Designing a minibinder for a bacterial SH3b domain

How can one small protein suit a surface that mixes charged side chains, greasy patches and exposed strand edges? Each calls for different chemistry, and burying a polar group without a partner is costly. The target is a bacterial SH3b domain-containing protein, and the binder has 87 residues. All structures and binding effects here are model predictions, and experiments might show otherwise.

Target sequence: MNLRTGPGIKYKVKWEYGSGFPLLILKKKGKWAQVKDFEGDTGWVYRKLLVDKPMMIVKVNKNRKNKINIRNRPGTDSKIIGKAYYGVVFATVQQKSGWVEVRHESGLQGWIKRSLLWGY

Starting binder: QKFTKKERKVLIKALKKLIKKLEKIENKSEDQNETLGIAQNILEKLQGNKGIIDAIAENSKTYEPNYEIGPDGLPDFRTAEYKQPVQ

Here is the predicted structure of the unmutated complex.
Amino acid sequence: MNLRTGPGIKYKVKWEYGSGFPLLILKKKGKWAQVKDFEGDTGWVYRKLLVDKPMMIVKVNKNRKNKINIRNRPGTDSKIIGKAYYGVVFATVQQKSGWVEVRHESGLQGWIKRSLLWGY
Amino acid sequence: QKFTKKERKVLIKALKKLIKKLEKIENKSEDQNETLGIAQNILEKLQGNKGIIDAIAENSKTYEPNYEIGPDGLPDFRTAEYKQPVQ
């Protein structure tokens, strides 16, 4: 998926996105949507490539020197079952009281504090 | 919006400083990670556009998940190149 400088195939590509990458829709123009990603980069994507699928991305620790915890239950007193760096994408399963149940492509399913994630 | 333009400008400046400071900490606690995320959320509300978040369709290029088992025996998930500069 290409993020372009303008609404059309003639416009320069700035970034490529993979499947499931979440994007905020700012406005629509014909077959194109202007979007913003979790890092604040803006541009245009072909609208047919966007789908209403709940996804989350880790938005903290941009320098990738720190990891966030993935837990087996909501709450800081629960077992840590995995860790994730900045920019890792998950499918959203559900949300409860400031926690998000997520599923990774590897099959791991667990809970992350909502404040660490960008998406829905 | 509850804040005046002047108040919003001061808050944005303060939040940017806090975010920059927190991002530099190399061994963050869970509380520090959460504070960073909350500060980013507030900043986005003060600066951000309203809108709907969608995802890139599954038929887009996919990348194999990249993870390793960490020193604690748990999986460490890394970015699988979901956002790349044009090659």

Each trial makes substitutions in the incumbent, the best binder so far, and is judged against it.

Trial 1. What does E44Q/Q84D do? Binder Glu44, in helix 2, hydrogen-bonds to target Trp118, and Gln84, in strand 4, pairs its backbone with target Glu16.

Prediction: The variant is expected to be a much weaker binder. It has no reliable placement on the target, so contacts cannot explain why.

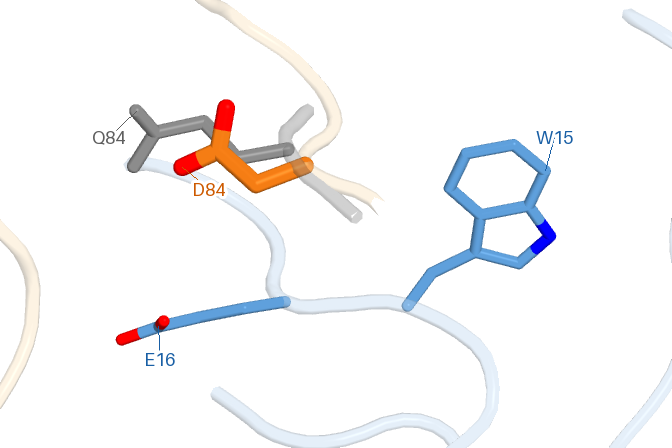
Q84D beside target Trp15 and Glu16, with the old side chain gray, the new orange and target residues blue. Dashes in these pictures mark polar contacts in a single prediction; the text goes by what most predictions agree on, which may be fewer bonds.

Trial 2. How does E30L/E34S fare? In binder helix 2, Glu30 engages target Asn69 and Arg71, while Glu34 forms a salt bridge with target Lys113.

Prediction: Predicted affinity decreases sharply, and the binding geometry becomes uncertain. Removing acids that face positive charges is a plausible cause.

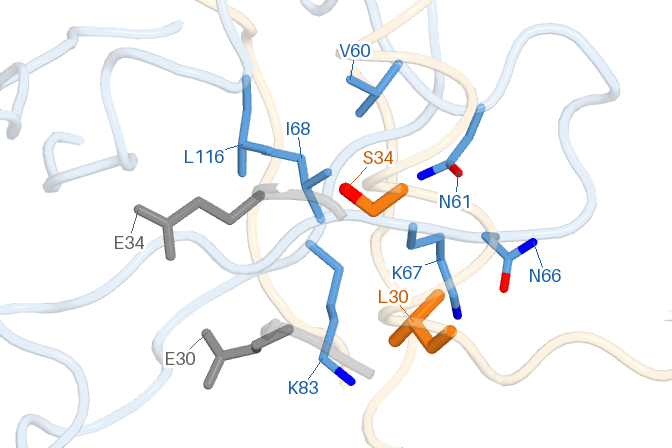
E30L/E34S laid onto the earlier pose, with target residues including Asn61, Lys67 and Leu116.

Trial 3. What about E34Q/L74E? Binder Glu34 pairs with target Lys113, and Leu74, in strand 3, rests against target Ile80 and Ile81.

Prediction: A much weaker binder is expected, with no dependable pose. Losing a salt bridge or putting charge on a greasy patch could be responsible.

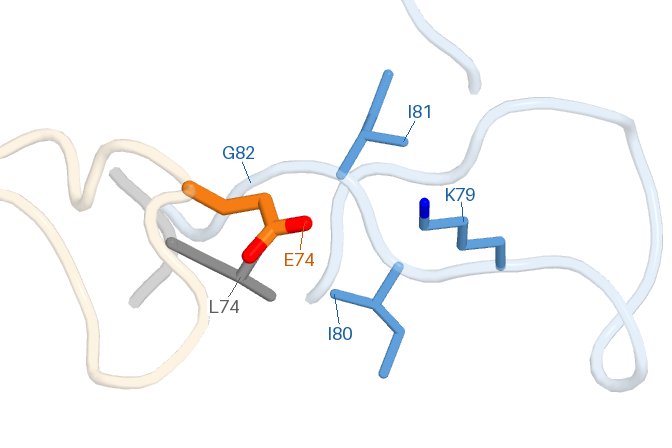
L74E beside target Ile80 and Ile81.

Trial 4. What follows from Q40L/D54R? Binder Gln40, in helix 2, hydrogen-bonds to the backbone of target Lys59. Asp54, in strand 1, pairs its backbone with target Leu23 and lies near target Asp52.

Prediction: Predicted affinity increases, making this the incumbent. Leu40 lies against Lys59, while Arg54 keeps the backbone pairing and forms a salt bridge with Asp52. Turning repulsion into attraction probably helps, though Leu40 may contribute.

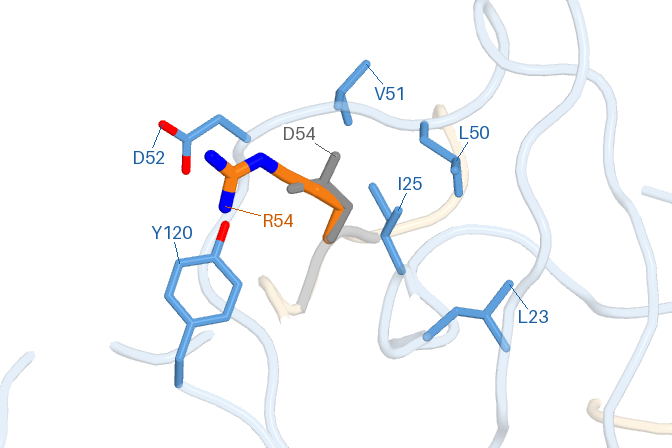
D54R with target Leu23, Ile25, Val51 and Asp52.

Trial 5. How does K83L/P85S compare? In binder strand 4, Lys83 lies along target Trp15, Tyr17 and Phe21 and reaches target Asp37, Glu39 and Asp41. Binder Pro85 also touches Trp15.

Prediction: Predicted affinity decreases greatly. Leu83 only grazes the target, and Ser85 holds no lasting contact. Lysine likely fits because its carbon chain suits the rings and its charged tip suits the acids.

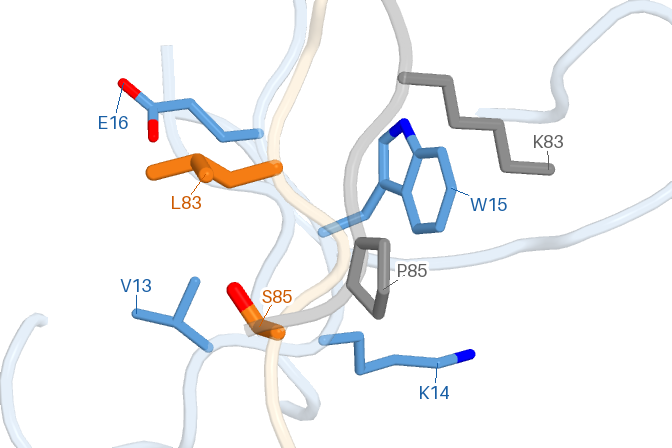
K83L/P85S near target Trp15 and Glu16, with the old binder laid onto the new pose.

Trial 6. What does N33Q/D76N bring? Binder Asn33, in helix 2, hydrogen-bonds to target Asn61 and the backbone of target Lys67. Asp76, in strand 3, forms a salt bridge with that lysine.

Prediction: This is expected to be a stronger binder and becomes the incumbent. Gln33 keeps the bond to Lys67 and rests against Asn61, Asn76 still touches Lys67, and binder Thr62 meets target Ser19. These contacts do not clearly explain the gain.

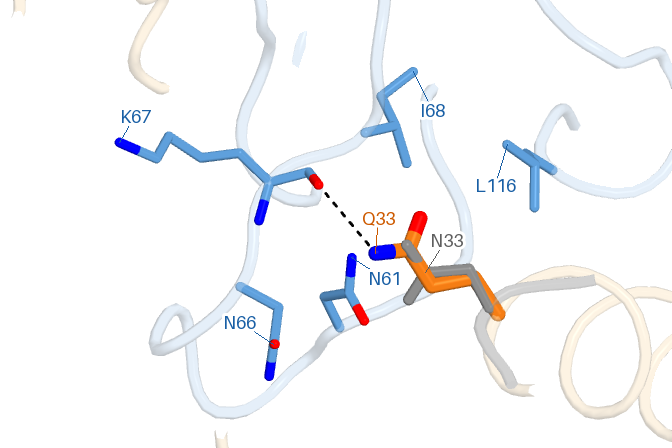
N33Q with target Asn61 and Lys67.

Trial 7. What happens with I25S/G51V? Both are binder loop positions: the Ile25 backbone bonds to target Asn66, and Gly51 skims target Leu24 and Ile25.

Prediction: Predicted affinity decreases steeply. The Ser25 backbone bonds to target Asn63 instead, Val51 adds little, and binder Glu26 and Asn49 lose links to target Lys65 and Lys36. Either loop may have been reshaped.

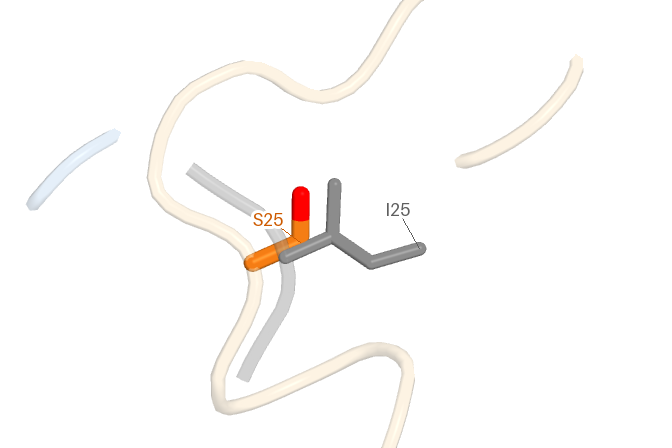
I25S, with no target residue close enough to draw.

Trial 8. And Q33N/E34Q? Binder Gln33 contacts target Asn61 and Lys67, while Glu34 pairs with target Lys113.

Prediction: A weaker binder is expected. Asn33 regains its bond to Asn61, and Gln34 offers Lys113 only a neutral hydrogen bond. The lost charge may matter, but so may the shorter side chain at 33.

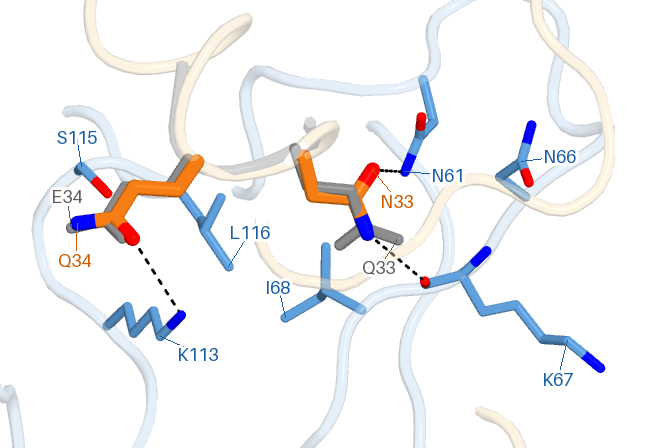
Q33N/E34Q with target Asn61, Lys67 and Lys113.

Trial 9. What comes of K24W/F77Q? Binder Lys24, in helix 1, brushes target Asn63. Phe77, in strand 3, nestles among target Ile70, Ala84, Val88, His104 and Leu108.

Prediction: Predicted affinity is about unchanged, so the incumbent stays. Trp24 remains peripheral, while Gln77 keeps contact with Val88 and backbone pairing with target Lys83. The contacts leave it unclear why losing so much packing costs so little.

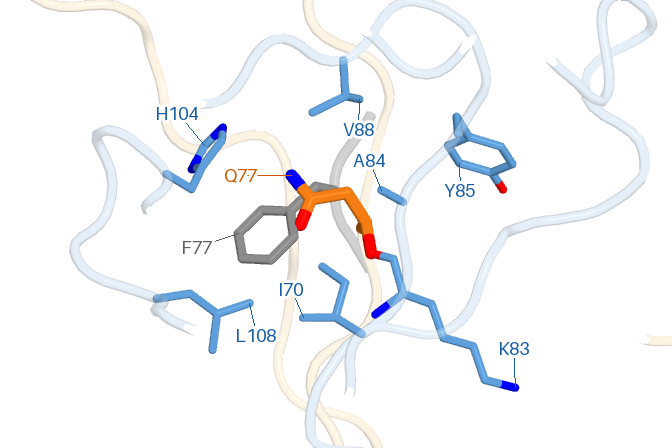
F77Q among target Ile70, Val88, His104 and Leu108.

Trial 10. How does Q33E/R54D fare? Binder Gln33 touches target Asn61 and Lys67, and Arg54 pairs with target Asp52.

Prediction: The variant is expected to be a far weaker binder. Glu33 makes only glancing contacts, Asp54 again faces a like charge, and binder Glu23 loses bonds to target Asn61 and Lys62. The repulsion fits trial 4, though Glu33 may share the blame.

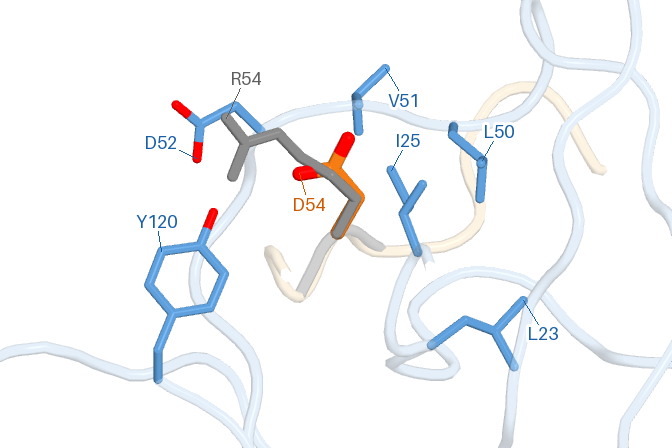
R54D with target Leu23, Val51 and Asp52.

Trial 11. What does E34Q/G51S do? Binder Glu34 pairs with target Lys113, and Gly51 sits lightly by target Leu24 and Ile25.

Prediction: A large decrease in affinity is predicted. Gln34 trades the salt bridge for a hydrogen bond. Ser51 touches Leu24 and bonds to the Ile25 backbone, but binder Asn49 leaves target Lys36, as in trial 7. This loop may need glycine's flexibility.

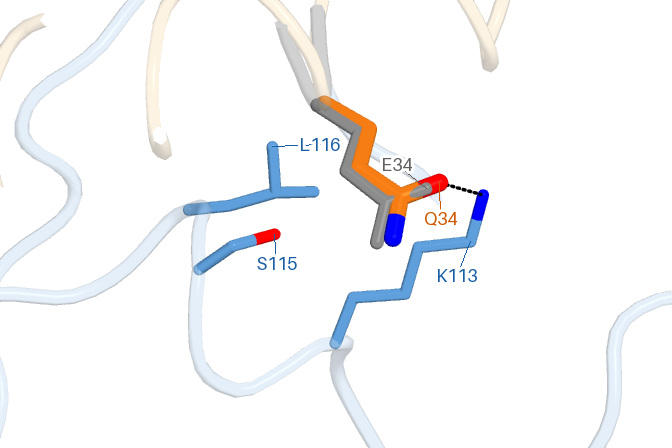
E34Q beside target Lys113, Ser115 and Leu116.

Trial 12. What about E30R/E58I? Binder Glu30 engages target Asn69 and Arg71, and Glu58, in a loop, pairs with target Lys53.

Prediction: Predicted affinity decreases heavily. Arg30 sits near the positive target residues Arg71 and Lys113, and Ile58 touches target Met1 instead. Repulsion and lost salt bridges are likely causes.

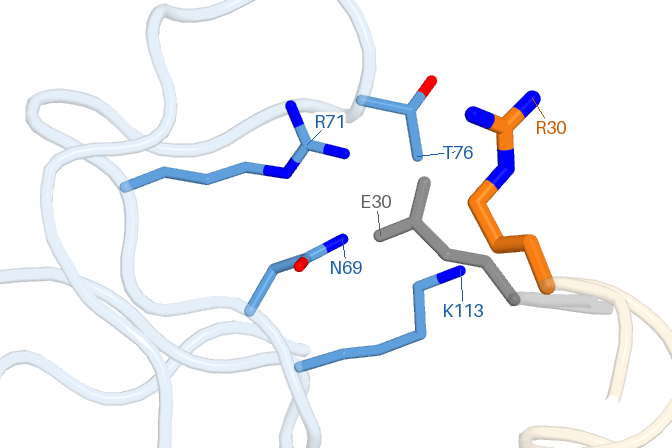
E30R with target Asn69, Arg71, Thr76 and Lys113.

Trial 13. How does K28Y/F77L compare? Binder Lys28, in a loop, bonds to target Asn61 and Asn66, while Phe77 occupies the pocket around target Ile70 and Leu108.

Prediction: This is expected to be a weaker binder. Tyr28 keeps those bonds and Leu77 still fits, but binder Glu23 loses its hold on target Asn61 and Lys62. The bulky tyrosine may disturb that region.

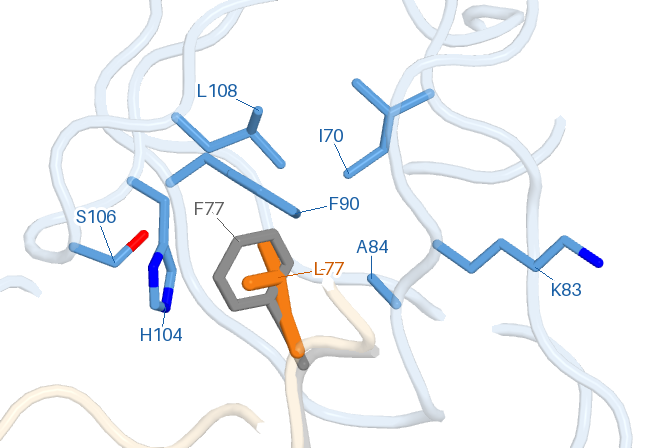
F77L among target Ile70, Phe90, His104 and Leu108.

Trial 14. What follows from L40I/F77I? Binder Leu40 lies against target Lys59, and Phe77 combines pocket contacts with backbone pairing to target Lys83 and Tyr85.

Prediction: Predicted affinity holds roughly level, and the incumbent remains. Ile40 still meets Lys59, and Ile77 keeps the pairing and most of the packing. An aromatic ring seems unnecessary here.

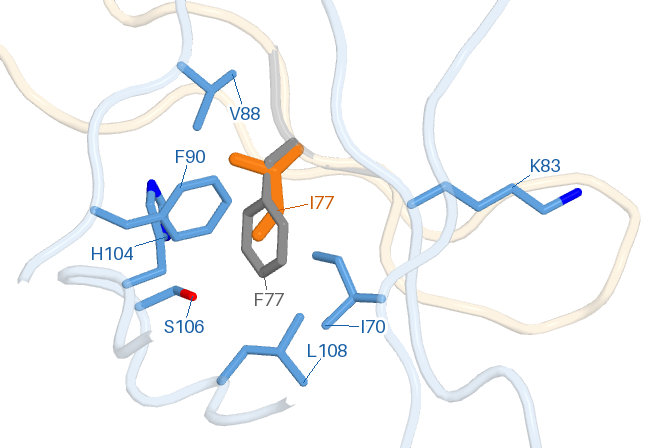
F77I among target Ile70, Val88, His104 and Leu108.

Trial 15. And A55Y/E58S? Binder Ala55, in strand 1, touches target Gly20, Lys53 and Met55, while Glu58 pairs with Lys53.

Prediction: Predicted affinity decreases. Tyr55 adds side-chain contact with target Val51, but neighbouring binder Arg54 and Ala57 lose packing, and Ser58 rests by target Ser19. Crowding or the missing salt bridge could explain it.

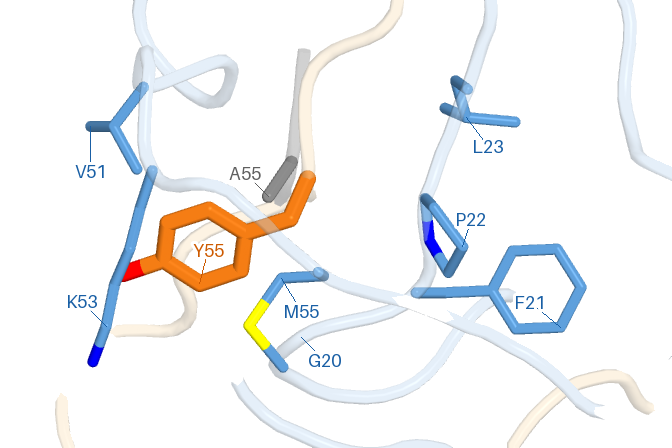
A55Y with target Gly20, Val51, Lys53 and Met55.

Trial 16. What does E23I/R54Y bring? Binder Glu23, in helix 1, bonds to the backbones of target Asn61 and Lys62, and Arg54 pairs with target Asp52.

Prediction: A weaker binder is expected. Ile23 bonds only through its backbone, to target Arg64, and binder Glu26 loses target Lys65. Tyr54 keeps the strand pairing without the salt bridge. Extra nonpolar surface apparently cannot replace these polar links.

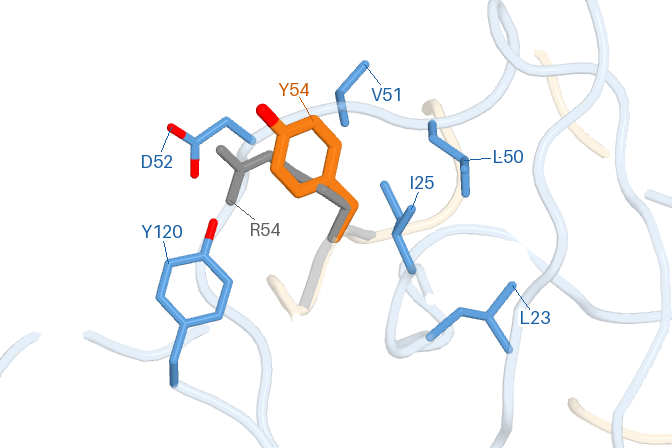
R54Y with target Ile25, Leu50, Val51 and Asp52.

Trial 17. What happens with K50A/Y82S? In binder loops, Lys50 brushes target Leu24 through Leu26, and Tyr82 touches target Phe21 and pairs its backbone with target Gly18.

Prediction: Little change in affinity is predicted, and the incumbent stays. Ala50 and Ser82 make only faint contact, suggesting that neither original side chain is essential.

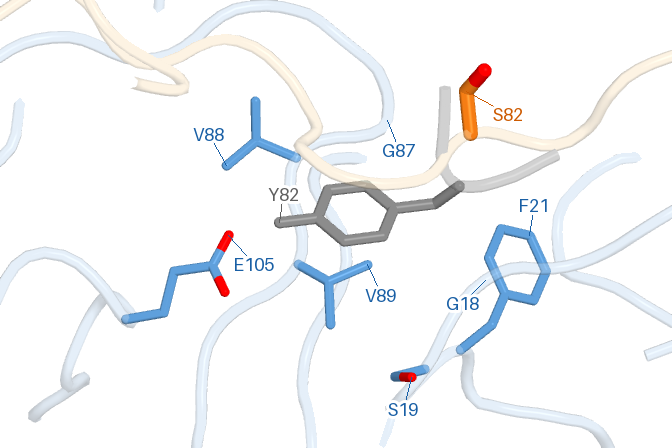
Y82S near target Gly18, Ser19 and Phe21.

The best design comes from trial 6 and carries N33Q/Q40L/D54R/D76N. It is expected to be a much stronger binder than the start, and its interface is modelled with confidence.

Final binder: QKFTKKERKVLIKALKKLIKKLEKIENKSEDQQETLGIALNILEKLQGNKGIIRAIAENSKTYEPNYEIGPDGLPNFRTAEYKQPVQ

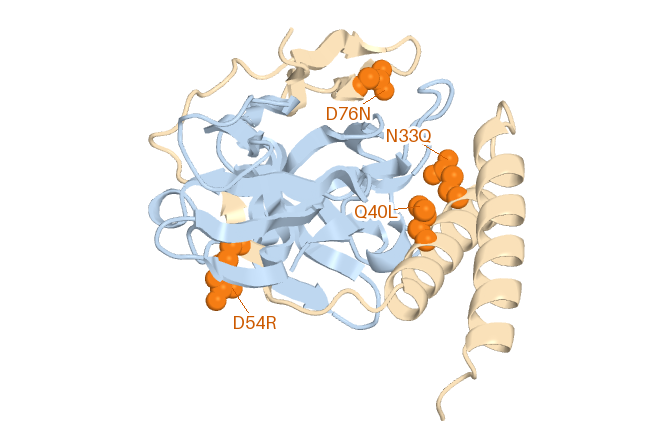
The final complex, target pale blue and binder pale orange, with side chains that differ from the start as orange spheres.

What does this target want? Because substitutions came in pairs, advice on single positions is inference. The predictions favor matched charges: binder Arg54 opposite target Asp52, acids at binder 30, 34 and 58 opposite target Arg71, Lys113 and Lys53, and binder Lys83 reaching past aromatic rings to the target's acidic cluster. Binder strand 1 supplies backbone pairing and nonpolar contact through Ile53 and Ile56, both untested.

In the binder, the predictions also favor Glu23 for hydrogen bonding, Gln33 together with Asn76, an aliphatic residue at 40, glycine at 51, a small residue at 55 and a greasy one at 74. Positions 24, 50, 77 and 82 appear more forgiving. They argue against placing like charges together, neutralizing Glu34, or adding bulk that displaces neighbouring contacts.